The starting design was a 63-residue minibinder that laid a short strand alongside a strand of its target, a HIT family diadenosine tetraphosphate hydrolase from Brachybacterium, and rested two helices against the neighbouring loops.

Target sequence: MRWPRTSTIARRGGGRCRTGEAESLLSPAHTLAVPNEHAVTIHDASAEALQAVLLLAQEVARAMETSLGARGVNALNASGPGSDQSAPHLHLHVIPRWQGDGLDTWPSTVSNRQIDDDWFDEVRACLVP

Starting design: MRSPFAGLPSSEESREFGEIFEEAARLSREGREEEAEEVLDELSERARRGSPKAFIIPNPYFF

Predicted starting complex, target first:
Amino acid sequence: MRWPRTSTIARRGGGRCRTGEAESLLSPAHTLAVPNEHAVTIHDASAEALQAVLLLAQEVARAMETSLGARGVNALNASGPGSDQSAPHLHLHVIPRWQGDGLDTWPSTVSNRQIDDDWFDEVRACLVP
Amino acid sequence: MRSPFAGLPSSEESREFGEIFEEAARLSREGREEEAEEVLDELSERARRGSPKAFIIPNPYFF
């Protein structure tokens, strides 16, 4: 099963169906939390939009525990073409989880991107001017 | 009982917003980015009134 992407690569060939049972879901009751403000990615969004969407996701996660008996949640965001973002509007996936539910949200493969050993210092330097 | 999200769209309106969201995603996959942006701008305008600045939709694969 594949999630729709936001890239110009249409879901051709990959054939994601919008129908059928949970075949299109990572987990039953997979919910999206969306800011009212139109921002494309987490890079573009205002602090207010990010806060609103995350606080709503918190309440959705609580509701999933109460109403569905979920014992955990994955909150995921795909921002930018390299992340397979499915729609050009910021959204947070809220995915209920149960013990032994058979999902693995982490890929079994590792990125092939080569990064210099000082990457952490460089990233941190951008945050602490 | 108190909910900071009492102004969320109804279930029916949320499903409608989800259909709009999925249409924008489809347009973007087809390379029609300007049309997708127009659809999402309209969605944003419809979502603003009275809501807690964010809304939920069911997984778009159900639309």
């Amino acid at each position: 099963m594949r999630w729709p992407r936001t890239s110009t690569i249409a879901r051709r060939g990959g054939g994601r169906c919008r129908t059928g049972e949970a075949e299109s879901l990572l987990s039953p009751a997979h919910t999206l939390a969306v800011p009212n403000e139109h921002a494309v990615t987490i890079h573009d969004a205002s602090a207010e939009a990010l806060q609103a969407v995350l606080l709503l996701a918190q309440e959705v996660a609580r509701a999933m525990e109460t109403s569905l008996g979920a014992r955990g949640v994955n909150a995921l965001n795909a921002s930018g073409p390299g992340s397979d973002q499915s729609a050009p509007h910021l959204h947070l996936h809220v995915i209920p989880r149960w013990q032994g539910d058979g999902l693995d949200t982490w890929p079994s493969t590792v990125s092939n991107r080569q990064i210099d050993d000082d990457w952490f210092d460089e990233v941190r330097a951008c945050l602490v001017p | 009982m108190r909910s900071p999200f009492a102004g969320l769209p109804s279930s029916e309106e949320s499903r409608e917003f989800g259909e709009i969201f999925e249409e924008a995603a489809r347009l973007s996959r087809e390379g029609r980015e300007e049309e997708a942006e127009e659809v999402l701008d309209e969605l944003s305008e419809r979502a603003r009134r009275g809501s807690p600045k964010a809304f939920i939709i069911p997984n778009p694969y159900f639309f």

All structures and outcomes here were computed predictions, not laboratory measurements.

The binder's K53, F55, I57 and N59 made backbone hydrogen bonds with the target's N36, V34, L32 and H30, respectively. On one side of this pairing, binder A54 and I56 faced a target helix around L56. On the other, binder F21 lay among target L32, V34, A87, H89 and H91, while binder L40 met target H38, P88 and H89. Each trial mutated the best design so far, and only predicted gains were carried forward.

Trial 1 changed A to G at position 54 and F to M at position 62, leaving predicted binding about the same. Without its methyl group, residue 54 lost its close fit against target A52 and L56, and M62 left target L25. The binder shifted and made new contacts with target H38 and N36, which may have compensated.

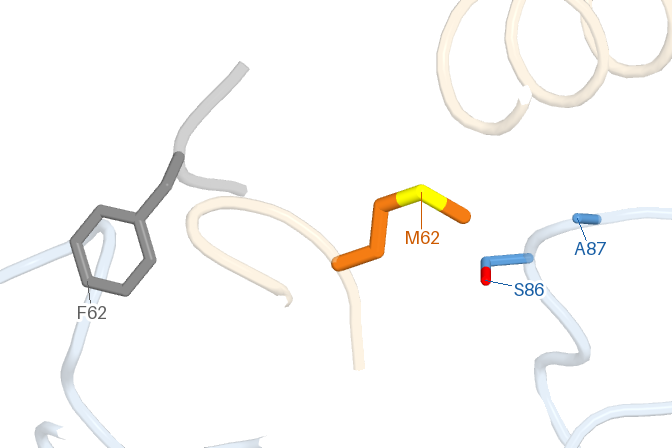
F to M at position 62 near target S86 and A87, with the old binder laid onto the new pose, the old side chain gray, the new one orange and target residues blue. Here and below, any dashes link polar atoms that lie close in one sampled model; the discussion ignores those that don't recur across predictions.

Trial 2, A to S at position 25 and A to H at position 54, brought a large predicted loss. The binder could no longer be placed reliably. A25 had touched target A87, and A54 had fitted against target A52 and L56, where a bulky, polar histidine probably lacked room.

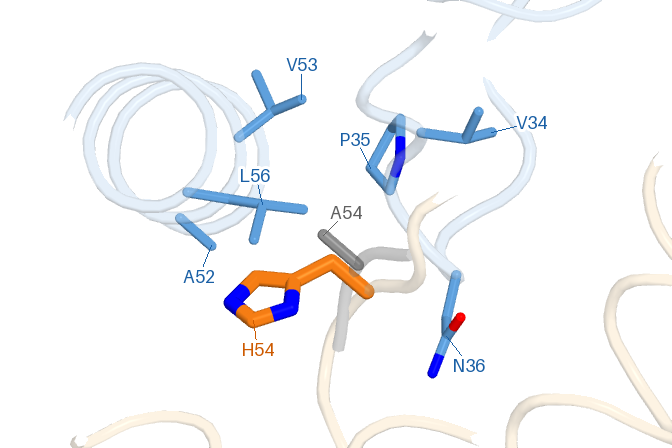
A to H at position 54, with target A52, V53 and L56.

In trial 3, E to T at position 37 and I to F at position 57 made little predicted difference and were not kept. Residue 37 still only grazed target H38. F57 preserved the backbone bond to target L32 and the hydrophobic contacts with L32 and V34, suggesting that this patch could accommodate a ring.

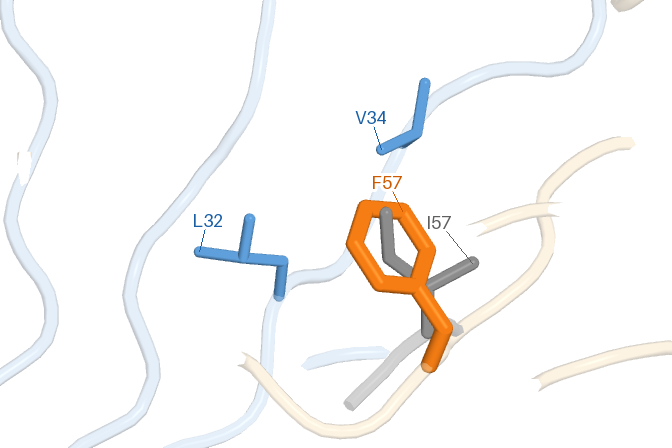
I to F at position 57, with target L32 and V34.

Trial 4 combined K to S at position 53 with A to V at position 54 and was predicted to diminish binding. Serine kept the backbone pairing but gave up the salt bridge to target E48. V54 still met target A52 and L56 but lost its backbone bond to target N36, perhaps because the branched side chain displaced the strand.

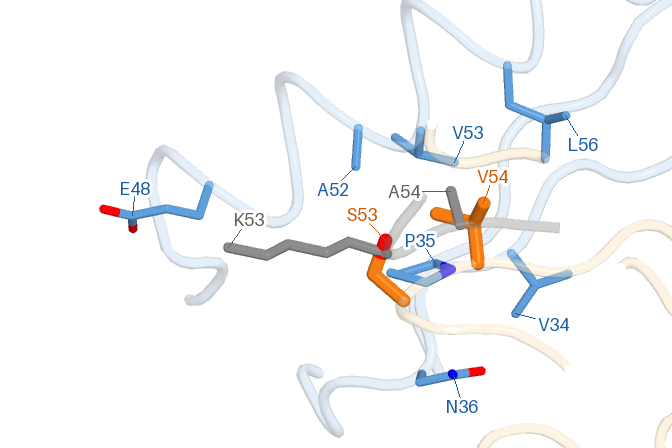
K to S at position 53 and A to V at position 54, with target N36, E48, A52 and L56.

For trial 5, F to Q at position 21 and R to Y at position 29 gave a large predicted loss. No dependable binding arrangement emerged. R29 had only skimmed the target's N-terminal region, so the likelier cause was putting a polar amide where F21 had covered target L32 and V34.

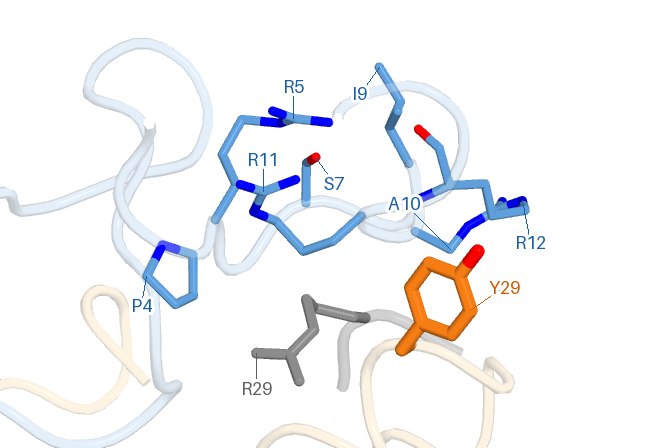
R to Y at position 29 near target P4, R5, S7 and I9, with the variant laid onto the earlier pose.

Trial 6 changed F to M at position 55 and Y to I at position 61, for a predicted loss. M55 retained contact with target V34 and N36, and I61 settled against target R16. The binder shifted, however, and its N59 lost a hydrogen bond to target H30, which may have contributed.

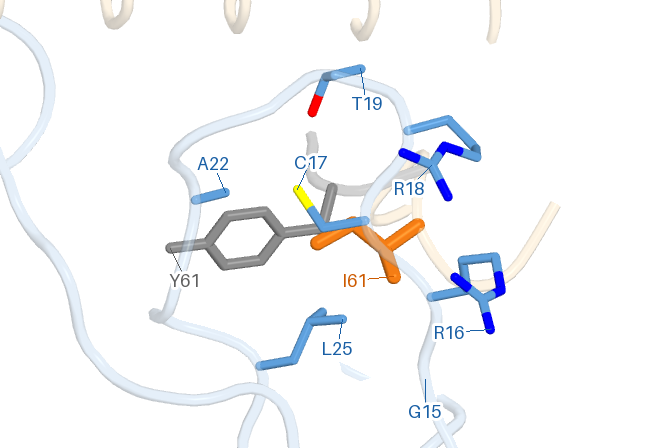
Y to I at position 61, with target R16, C17, T19 and L25.

In trial 7, F to R at position 21 and P to G at position 60 were predicted to diminish binding sharply. The binder's placement became uncertain. Both original residues had touched target L32. Burying a charge there was probably costly, and glycine may also have loosened the binder's tail.

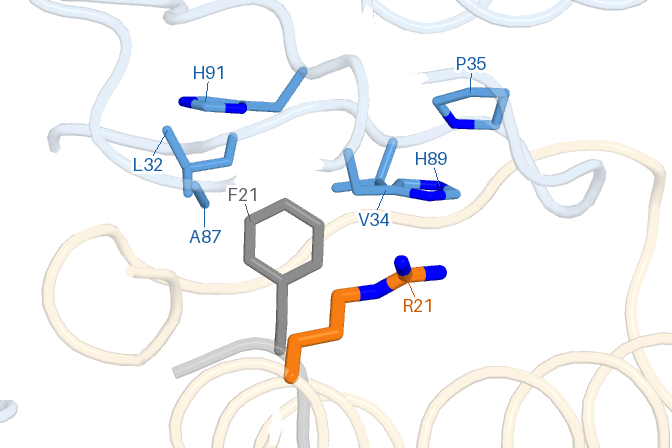
F to R at position 21, with target L32, V34, H89 and H91.

Trial 8, E to D at position 37 and P to T at position 60, produced a predicted gain. D37 stayed at the margin near target H38, while residue 60 moved off target L32. In the shifted complex, binder F63 gained target L26 and binder F62 left target L25. These exchanges did not clearly explain the gain. Both mutations were carried forward.

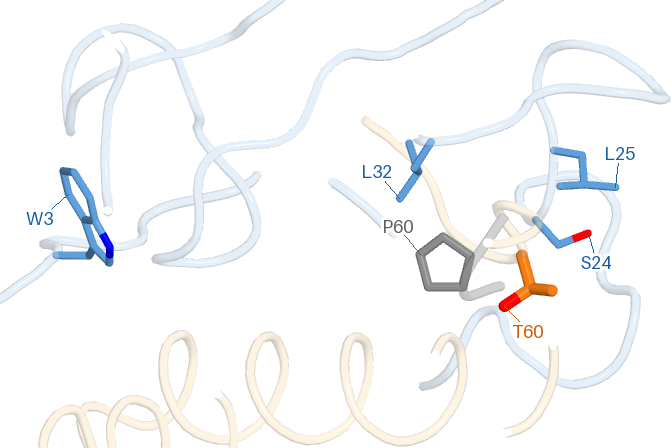
P to T at position 60, with target S24, L25 and L32.

Trial 9 introduced A to L at position 47 and F to P at position 63, and was predicted to boost binding. L47 kept contact with target N36 and added a backbone hydrogen bond to it, while binder A54 and F55 reached target V53 and P35, respectively. This closer fit may have outweighed losing F63's contacts with target L26, H30, H93 and I95, and binder D41's bond to target H38. This became the best design so far.

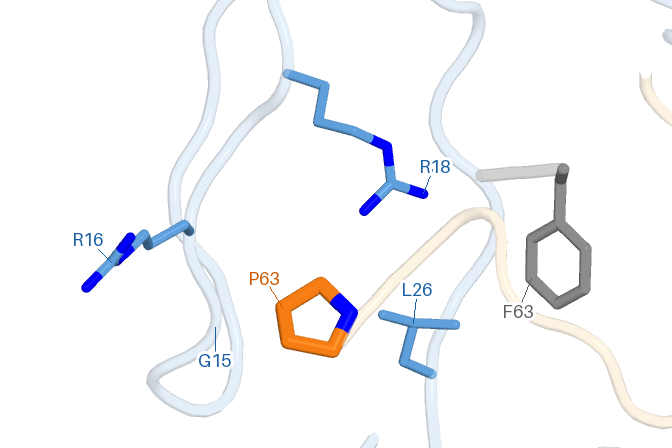
F to P at position 63 near target R16, R18 and L26, with the old binder laid onto the new pose.

In trial 10, I to M at position 57 and F to G at position 62 led to a predicted loss. M57 stayed paired with target L32 but lost V34, and G62 had no side chain to offer target L26. Binder F21 also left target L32, so thinner hydrophobic coverage was a plausible cause.

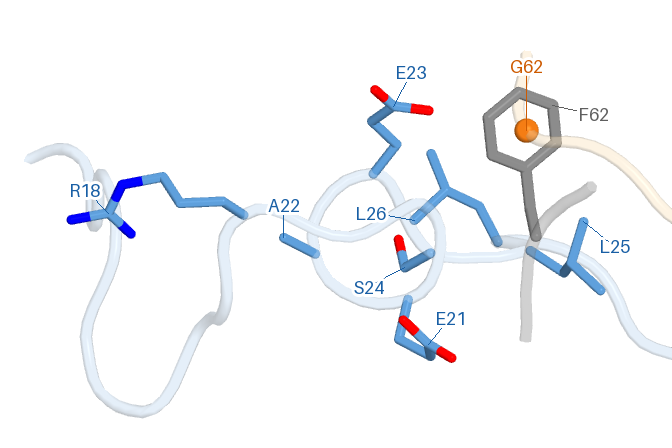
F to G at position 62, with target S24, L25 and L26.

Trial 11 paired F to E at position 55 with N to G at position 59, and the predicted loss was large. The complex had no reliable arrangement. Glutamate put a charge where a ring had covered target V34 and P35, and glycine removed a side chain that had met target H30 and L32. Either could have unsettled the strand pairing.

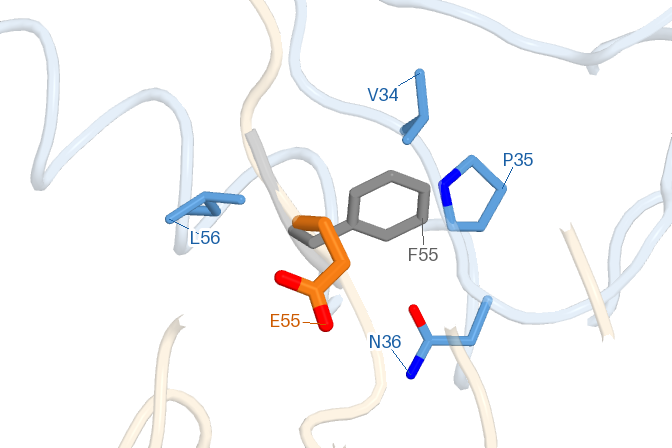
F to E at position 55, with target V34, P35 and N36.

Trial 12, A to N at position 36 and K to R at position 53, was predicted to diminish binding greatly. R53 formed salt bridges with target E37 and E48, and binder N36 remained peripheral. However, binder S44 lost its hydrogen bonds to the backbone of target N36 and H38, and binder L40 left H38. The new charge pairs apparently could not make up for that helix's weaker hold.

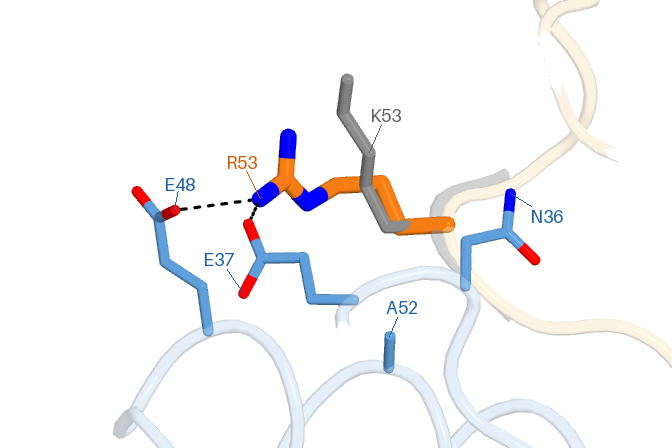
K to R at position 53, with target N36, E37 and E48.

With L to S at position 40 and I to L at position 56, trial 13 gave a predicted loss. Binder L56 added contacts with target A33 and V60, but the small, polar S40 no longer reached target P88 and H89. Uncovering that loop may have masked any benefit on the strand.

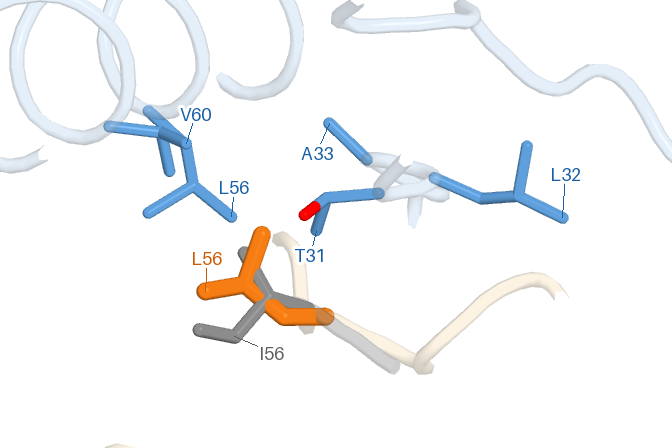
I to L at binder position 56, with target T31, A33, L56 and V60.

Trial 14 changed A to V at position 24 and T to V at position 60, which was predicted to diminish binding. V24 moved into closer contact with target P88, while residue 60 lost only a faint contact with target R18. The contacts offered no clear explanation.

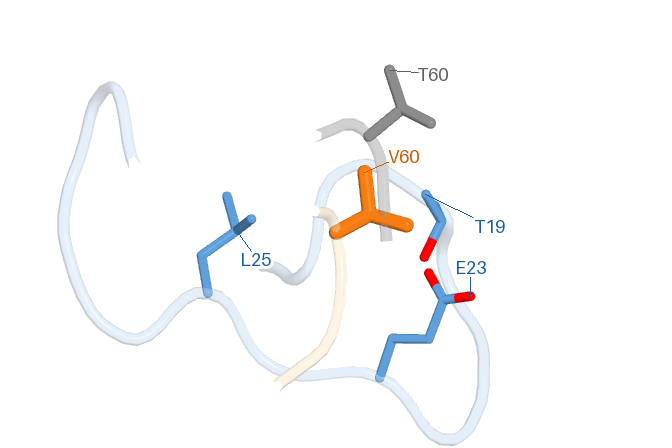
T to V at position 60, with target T19, E23 and L25.

In trial 15, S to K at position 44 and F to E at position 62 resulted in a predicted loss. Serine's short hydroxyl side chain had bonded to the backbone of target N36 and H38, whereas the long lysine found no lasting partner. E62 gave up the hydrophobic contact with target L26. Both changes could have mattered.

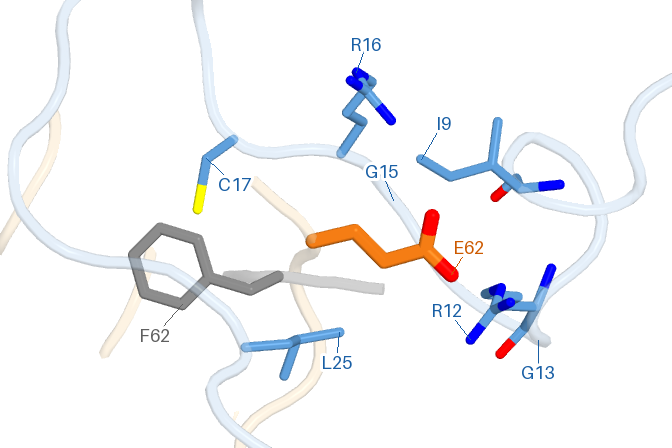
F to E at position 62, with target I9, R12 and R16.

Trial 16, F to M at position 55 and F to Y at position 62, carried a large predicted loss. The binder lacked a trustworthy placement. Methionine removed the flat ring from target V34 and P35, and tyrosine added a hydroxyl to the ring that had met target L26. Together with trial 6, this hinted that position 55 preferred phenylalanine, although neither trial isolated it.

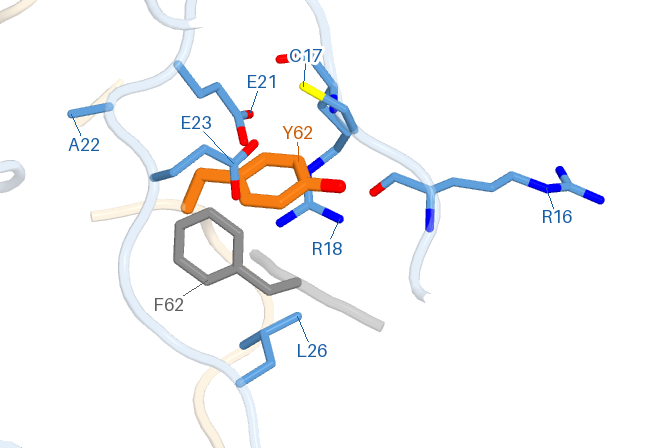
F to Y at position 62 near target R18, A22 and L26, with the variant laid onto the earlier pose.

In trial 17, E to A at position 30 and F to D at position 55 were predicted to diminish binding severely. How the chains met was left unresolved. Binder E30 had made no consistent target contact, so the probable cause, echoing trial 11, was an acid facing nonpolar target V34 and P35.

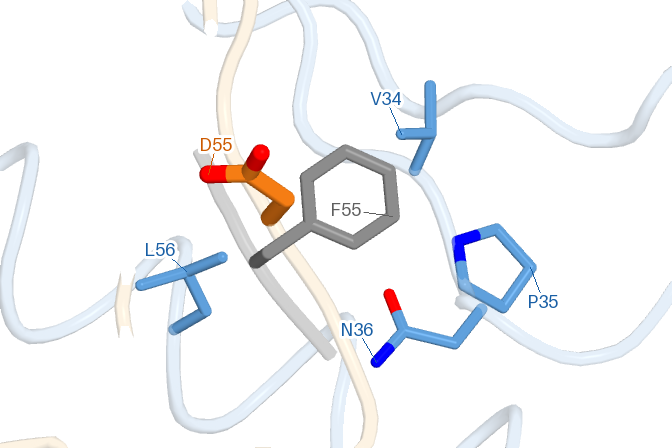
F to D at position 55, with target V34, P35 and N36.

Trial 18 changed F to M at position 21 and I to L at position 56, for a predicted gain. Flexible, nonpolar M21 retained target V34, H89 and H91 but released L32 and A87. Binder L56 again reached target A33 and V60, binder F62 gained target S86 and A87, and binder D41 recovered its bond to target H38. A better fit on both sides of the strand may have been responsible, and both mutations were kept.

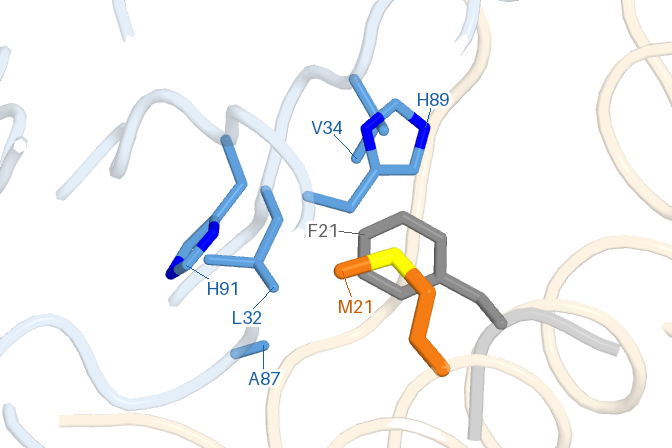
F to M at position 21, with target V34, H89 and H91.

Trial 19, M to F at position 21 and R to K at position 48, yielded a predicted loss. F21 regained target A87, but binder D41's bond to target H38 disappeared. Neither residue at binder position 48 engaged the target steadily, which suggested that methionine suited position 21 better here, though an indirect effect of K48 remained possible.

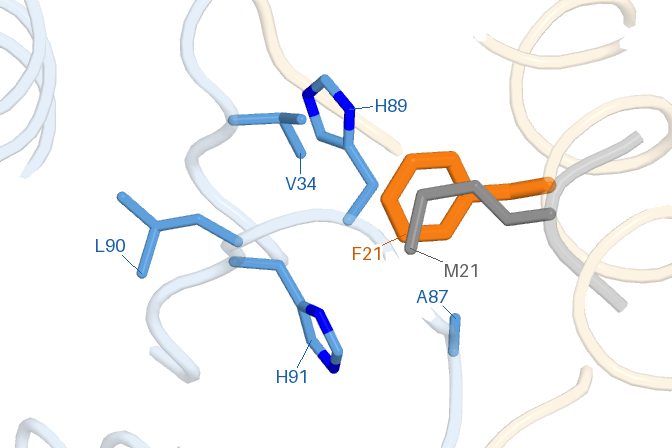
M to F at position 21, with target V34, A87, H89 and H91.

The best design overall came from trial 18, with a confidently modelled interface and a large predicted gain over the start. It carried M21, D37, L47, L56, T60 and P63.

Final design: MRSPFAGLPSSEESREFGEIMEEAARLSREGREEEADEVLDELSERLRRGSPKAFLIPNTYFP

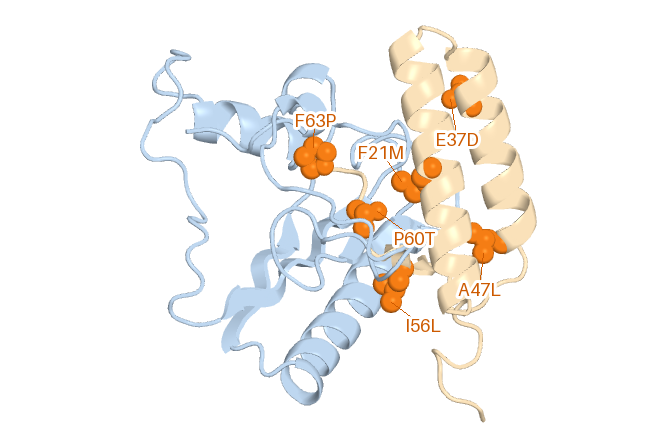
The whole final complex, with the target pale blue, the binder pale orange and side chains that differ from the start as orange spheres.

Taken together, the predictions favored a binder strand paired with target H30 through N36 and flanked by nonpolar side chains. Because mutations came in pairs, the preferences at single positions remained inferences. Along the binder's strand, they pointed to a small residue at 54, phenylalanine at 55 over target V34 and P35, leucine at 56 reaching target A33 and V60, and isoleucine or phenylalanine at 57. In the binder's helices, they favored a hydrophobic residue at 21, with methionine in the best design, leucine at 40 against target P88 and H89, and D41, S44 and L47 holding the target loop from N36 to H38. They argued against polar or charged residues at binder positions 21 and 55, bulk at 54, a small polar residue at 40, and trading the hydrogen bonds of binder S44 for extra salt bridges.